# Side-chain changes in a nanobody designed against a Cohaesibacter HPt domain

The target is an HPt (histidine phosphotransfer) domain-containing protein from Cohaesibacter, and the sequence shown may be just one domain of it. The site is mostly helical, spanning a stretch from H12 to Q34 and another from G58 to I63.

Target sequence: MQSQTVILDRDHLARQTMEDEDLQREVLQLFTDQMVLKLGQLDVGVVDRKEYAHSIKGAAKGIGAWQVAHAAEALEAGKGDTQNLVQALRLAVDETLLEIRSILNT

Starting nanobody (VHH, 117 residues): QVQLVESGGGLVQAGGSLRLSCAASGIDLGFALMAWYRQDPGKQRALVARILTRSHPKYDDSVKGRFTISRDNAKNTVHLQMNSLKPEDTAVYYCNARQFDTQEHYWGQGTQVTVSS

The predicted pose of the binder on its target:
Amino acid sequence: MQSQTVILDRDHLARQTMEDEDLQREVLQLFTDQMVLKLGQLDVGVVDRKEYAHSIKGAAKGIGAWQVAHAAEALEAGKGDTQNLVQALRLAVDETLLEIRSILNT
Amino acid sequence: QVQLVESGGGLVQAGGSLRLSCAASGIDLGFALMAWYRQDPGKQRALVARILTRSHPKYDDSVKGRFTISRDNAKNTVHLQMNSLKPEDTAVYYCNARQFDTQEHYWGQGTQVTVSS
Repeated sequence: MQSQTVILDRDHLARQTMEDEDLQREVLQLFTDQMVLKLGQLDVGVVDRKEYAHSIKGAAKGIGAWQVAHAAEALEAGKGDTQNLVQALRLAVDETLLEIRSILNT
Repeated sequence: QVQLVESGGGLVQAGGSLRLSCAASGIDLGFALMAWYRQDPGKQRALVARILTRSHPKYDDSVKGRFTISRDNAKNTVHLQMNSLKPEDTAVYYCNARQFDTQEHYWGQGTQVTVSS
């Protein structure tokens, strides 16, 4: 059975950006920039992992990146191996940013 | 809680300039759409300018070339520079924030701009 989960919920994004395609592109670029920054700071050893996970979760929900939101929620909850949870988040973000890059190049 | 406080309104002669400021507290402007709206008596608020990032502001056609929206994320402020003011720019001007991660909209109290002939 193939997954029916999309990497980016385009209908959600359209509603959140008031059907404004220029705004959609700006929001996606801003999300990209914020993910690069926040993941980089997790690598440097930021003390408050829950705060960063919470922030990443909010941004992901805002654009409809549900896989990122789920991975960030799991890291925020802190149940399980921290390194596995951070890696799962990084993988979800990487996949989402590839989809975003494809969208922004059209 | 979230507060947006406008300042900089007042009375000015046609052709003059004003600079409106919006100071935000309780919200991180980094992932928020900031906008200025204006309202004539008895009408709905109308978009004047919006900005998500500093490089791509958008304006209503009636103010293009005369008004400039800008944001300073370090100071959590948004500005509207209004040049070449006309009597038809007379209105109450409102700062607005749309925060994407919560879907919440916030409004300031408004500041009166009056442009006399």

Numbering is sequential along each chain and follows no antibody scheme. All structures and binding outcomes here are model predictions, not laboratory measurements. Each mutant is made from and compared with the current lead, initially the starting nanobody, and all changes are in the binder.

## F to D at position 100

In CDR3, F100 packs against target Q16 and V27. With D in its place, the binder is far less likely to bind, by the model. No reliable pose emerges, probably because a small, charged group cannot replace the ring against V27.

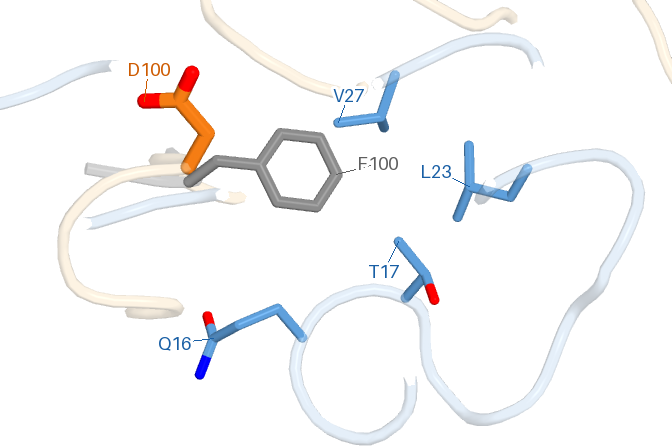
F to D at position 100, overlaid on the earlier pose near target Q16, T17, L23 and V27, with the old side chain gray, the new one orange and target residues blue. Dashes in these pictures mark polar contacts in a single prediction; a bond that most other predictions lack is treated as absent in the text.

## G to S at position 30, R to Q at 98, Q to L at 103

G30 in CDR1 makes a backbone hydrogen bond to target Q34. In CDR3, R98 rests on target M18, and Q103 grazes target H12 and Q16. The calculation strongly disfavors this mutant. It has no dependable pose, and the loss cannot be assigned to any one change.

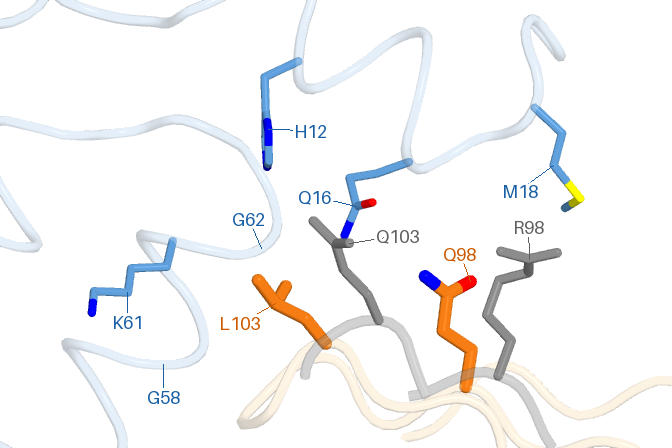
R to Q at position 98 and Q to L at 103, with target H12, Q16, M18 and K61.

## G to D at position 30

This change alone adds an acidic side chain where the backbone bonds to target Q34. The mutant ranks about the same, and the current lead stays. D30 loses the hydrogen bond and only brushes target L30, suggesting that the bond contributes little.

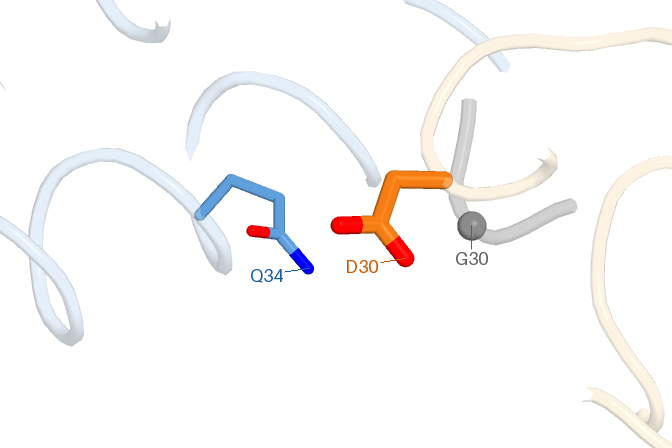
G to D at position 30, beside target Q34.

## F to R at position 31, L to I at 52, K to R at 58

Binder F31 in CDR1 lies against target V27, L30, F31, A59 and I63. In CDR2, L52 covers target L23, E26, V27 and L30, while K58 forms a salt bridge with target D22. The mutant is predicted to bind far more weakly. The model cannot place it with confidence. A charge on the nonpolar patch at position 31 is a plausible cause, though the changes are not separated here.

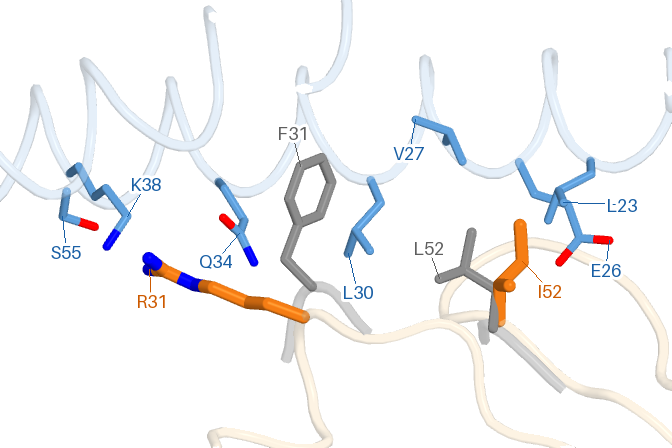
F to R at position 31 and L to I at 52, overlaid on the earlier pose near target L23, E26, V27 and L30.

## D to T at position 101

D101 in CDR3 sits against target G58. The calculation favors the change, and this mutant becomes the current lead. T101 keeps that contact, while binder H56 eases away from target E26. Glycine offers no side chain to pair with a charge, so a small neutral residue may be easier to bury there.

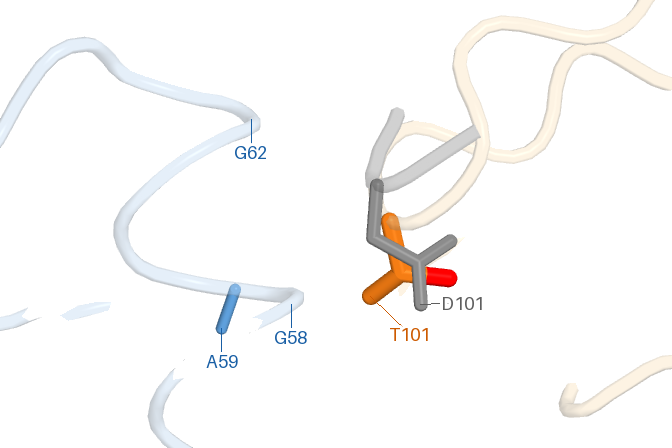
D to T at position 101, with target G58, A59 and G62.

## Q to E at position 103

In the current lead, Q103 packs against target Q16. The E mutant ranks worse. It keeps that contact and adds a hydrogen bond to target H12, but binder F31 loses touch with target V27. The new bond may not repay the lost packing or the cost of shielding a charge from water.

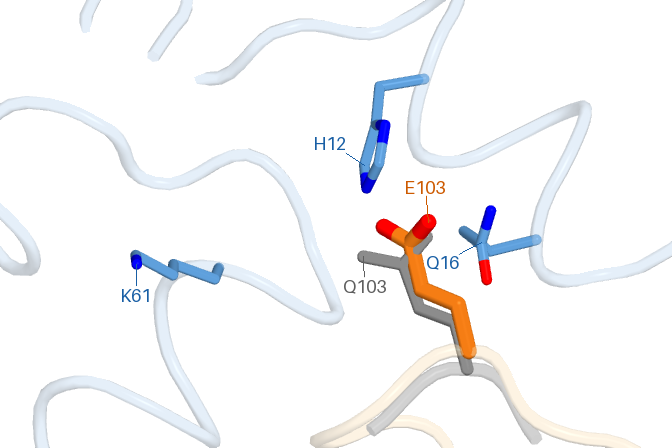
Q to E at position 103, with target H12, Q16 and K61.

## R to K at position 50

R50 in CDR2 forms salt bridges with target D20 and E26 and lies on target L23. The K mutant is expected to be a much weaker binder. K50 retains only the bridge to D20. Binder T53 and H56 gain contact with target E26, but binder G30 and F31 lose target Q34 and V27, respectively. Charge alone seems insufficient, and arginine's reach and broad, flat end may help seat the binder.

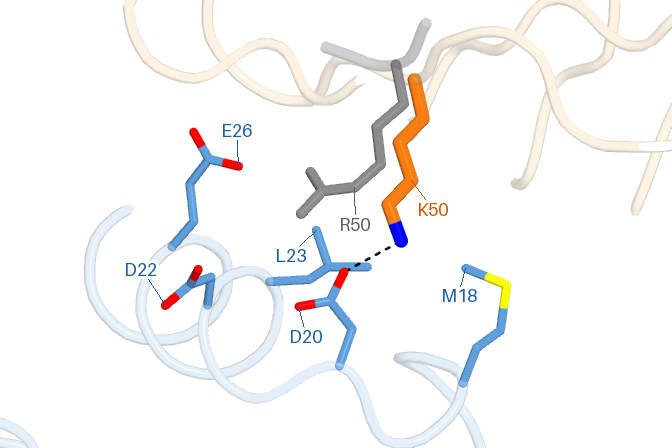
R to K at position 50, with target M18, D20, L23 and E26.

## R to H at position 98

The long side chain of R98 packs against target M18. With H, the calculation shows no clear preference, and the change is not kept. H98 instead rests on target Q16 and hydrogen-bonds to it, apparently an even trade in this setting.

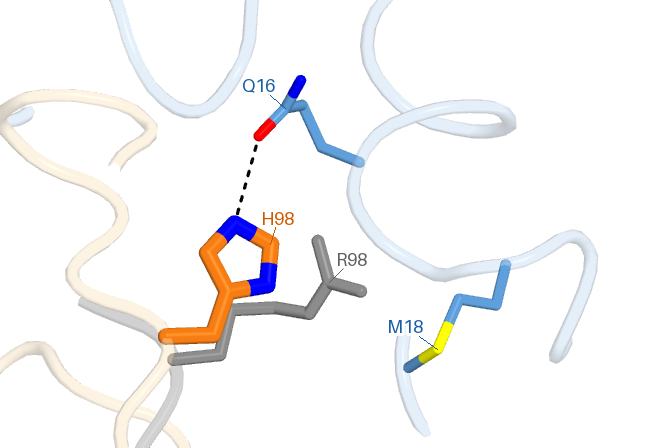
R to H at position 98, with target Q16 and M18.

## H to Y at position 56, K to H at 58, T to Y at 101

H56 in CDR2 only skims target E26, K58 pairs with target D20 and D22, and T101 meets target G58. Together these changes rank far worse. Y56 remains marginal, H58 finds no lasting contact, and Y101 touches target G58 and A59, while binder G30 loses its bond to target Q34. The missing salt bridges or the bulk at position 101 could be responsible.

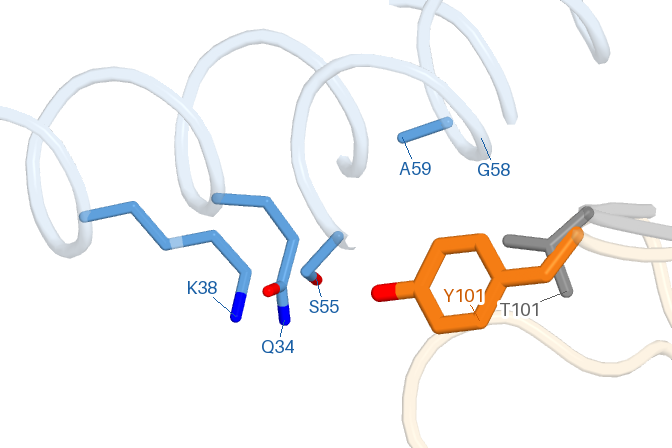
T to Y at position 101, with target Q34, K38, G58 and A59.

## R to P at position 50

Here proline replaces the arginine that links target D20, E26 and L23. By the model, the mutant is much less likely to bind. No credible pose results. Proline cannot form salt bridges and may also distort the strand leading into the loop.

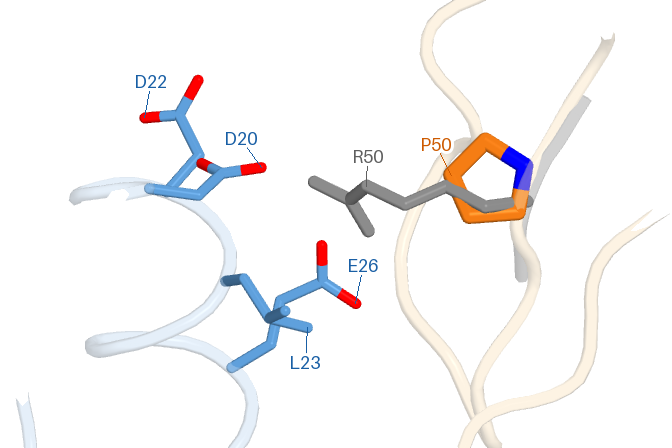
R to P at position 50, overlaid on the earlier pose near target D20, D22, L23 and E26.

## L to I at position 52

L52, which lies across target L23, E26, V27 and L30, is now changed on its own. Predicted binding is far weaker. The pose becomes uncertain even though size and hydrophobicity are preserved, so branching nearer the backbone probably spoils the fit. This change could be enough to explain the earlier triple mutant containing it.

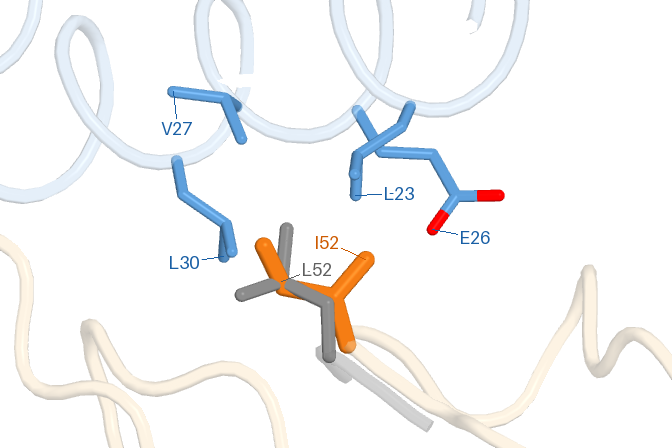
L to I at position 52, with target L23, E26, V27 and L30.

## S to R at position 55, H to Y at 56, P to I at 57

In CDR2, S55 and P57 have no consistent target contact, and H56 is at the fringe of target E26. The mutant is expected to be a stronger binder and becomes the current lead, with all three changes.

R55 packs against target E26 and forms a salt bridge with it. Y56 hydrogen-bonds to target D20 and covers D20, D22, L23 and E26, while I57 stays out of contact. Binder T53 gains a hydrogen bond and packing with target E26. Binder R50 trades target L23 and E26 for M18, and binder G30 loses its bond to target Q34.

Fuller coverage of the acidic patch probably helps, but no single change can be credited. Y56 made little contact in the earlier mutant, so its fit may depend on its neighbors.

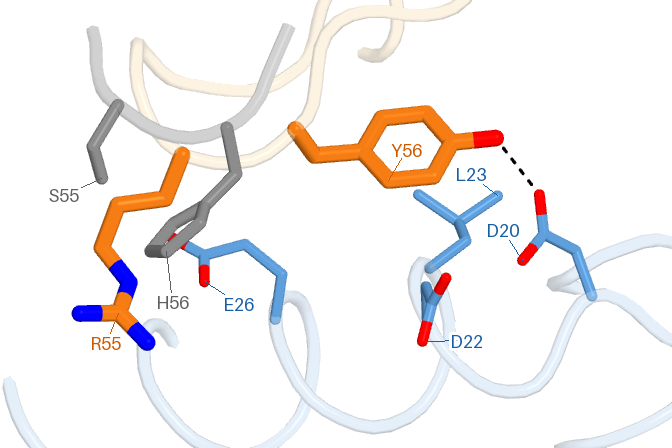
S to R at position 55 and H to Y at 56, with target D20, D22, L23 and E26.

## F to Y at position 31, R to K at 50, Y to I at 56

Binder F31 contacts target V27, L30, F31 and A59. R50 engages target M18 and D20, and Y56 spans target D20, D22, L23 and E26. This combination is heavily disfavored by the calculation. No convincing pose is found. K50 was already costly alone, and I56 cannot make tyrosine's hydrogen bond, so the effect of Y31 is unknown.

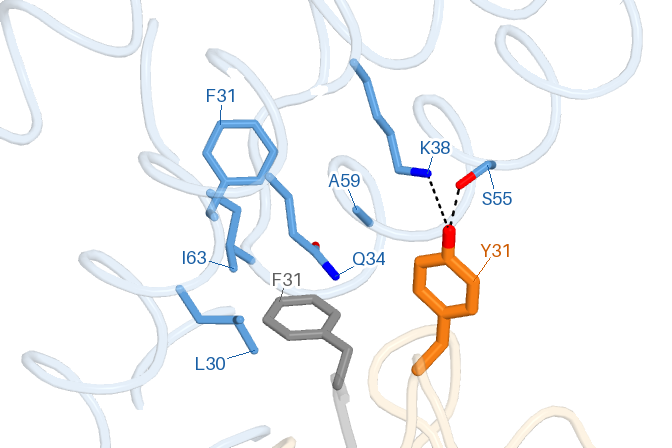
F to Y at position 31, with target L30, F31, Q34, A59 and I63.

## L to F at position 33

L33 in CDR1 rests against target L23. The F mutant ranks much worse. The ring still meets L23, and binder F100 gains target G62, but binder R50 loses target M18 and D20, and binder R98 also loses M18. The extra bulk probably pushes these neighbors away from the target's loop.

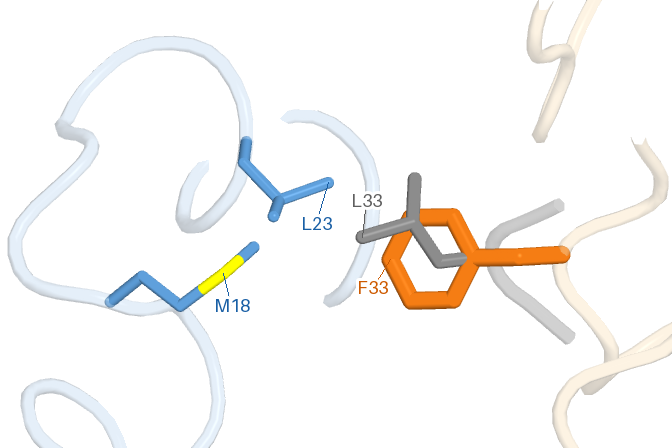
L to F at position 33, with target M18 and L23.

## F to L at position 31, L to M at 52, Y to E at 56

Binder F31 and L52 share the surface around target V27 and L30, and Y56 bonds to target D20. The model predicts much weaker binding. L31 reaches only target L30 and A59, M52 keeps leucine's partners, and binder R50 loses target M18. E56 puts a negative charge close to target D20. Repulsion and reduced packing may both contribute.

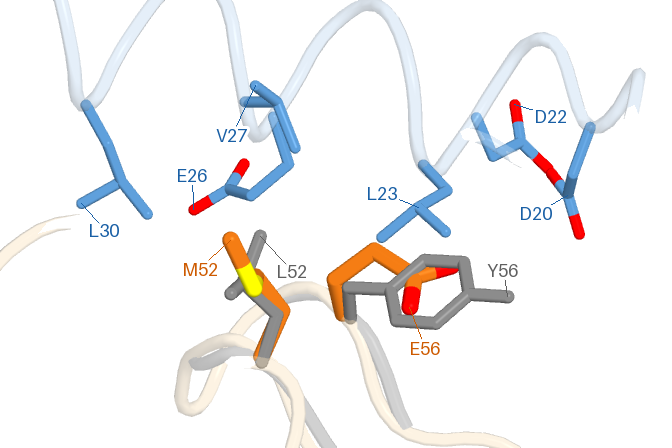
L to M at position 52 and Y to E at 56, with target D20, D22, L23, E26, V27 and L30.

## L to Y at position 52

An aromatic ring replaces the leucine facing target L23, E26, V27 and L30. The mutant is far less likely to bind, by the model. Y52 touches the same residues, but binder T53 loses packing on target E26 and L30. Binder F31 shifts from target A59 to Q34, and binder F100 gains target L23. As with isoleucine, shape appears to matter, with the ring displacing its neighbors.

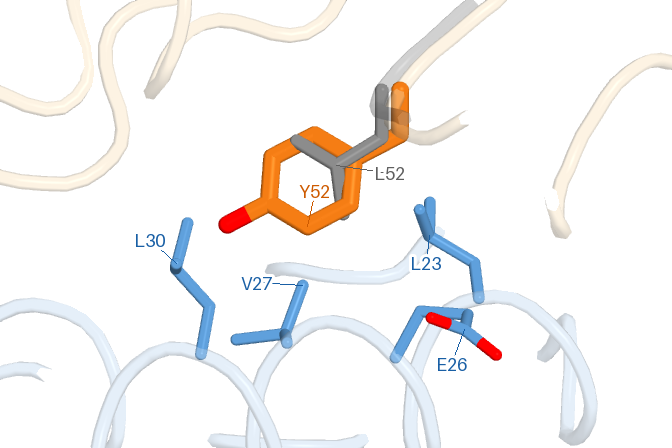
L to Y at position 52, with target L23, E26, V27 and L30.

## R to H at position 98

R98 still packs against target M18, and the change is repeated with the altered CDR2 in place. This time the mutant ranks better and becomes the current lead. H98 again packs against target Q16 and hydrogen-bonds to it. Binder R50 now covers target M18, which may make R98 more dispensable than before.

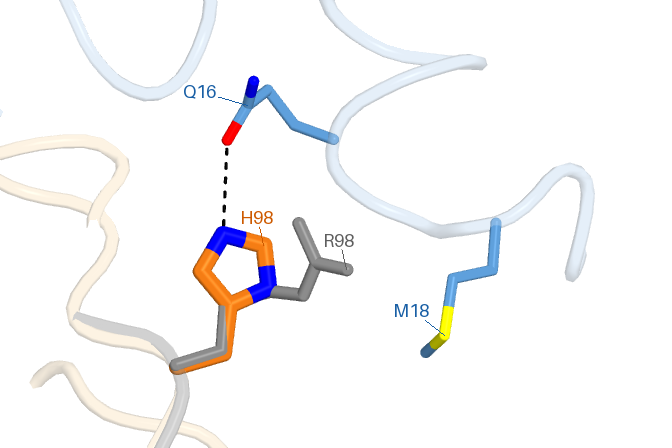
R to H at position 98 in the current lead, with target Q16 and M18.

## What the target wants from a binder

The best design carries R55, Y56, I57, H98 and T101. It ranks far better than the starting nanobody, and its interface is predicted with confidence.

Final sequence: QVQLVESGGGLVQAGGSLRLSCAASGIDLGFALMAWYRQDPGKQRALVARILTRRYIKYDDSVKGRFTISRDNAKNTVHLQMNSLKPEDTAVYYCNAHQFTTQEHYWGQGTQVTVSS

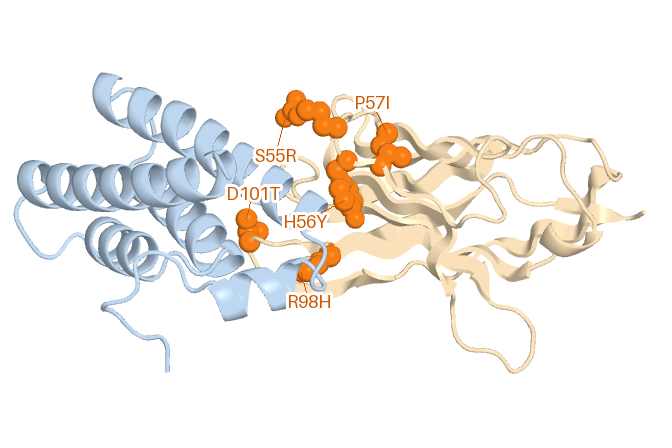
The final complex, with the target pale blue, the binder pale orange and side chains that differ from the start as orange spheres.

The predictions favor a closely fitted nonpolar center. Binder F31, L33, L52 and F100 cover the surface formed by target L23, V27, L30, F31, A59 and I63. Leucine is preferred at positions 33 and 52, and phenylalanine over aspartate at 100. Phenylalanine at 31 packs broadly, although it is never changed alone.

At the target's acidic patch, the calculation favors positive charges and hydrogen-bond donors, with binder R50 and Y56 at target D20 and binder T53 and R55 at target E26. In CDR3, it favors neutral polar residues, with T101 against target G58 and Q103 against target Q16, joined by H98 once CDR2 is altered.

The predictions argue against larger rings at positions 33 and 52, isoleucine at 52, lysine or proline at 50, and acidic side chains at 100, 101, 103 and probably 56. Similar chemistry or an added hydrogen bond does not ensure better predicted binding, especially when neighboring contacts are lost.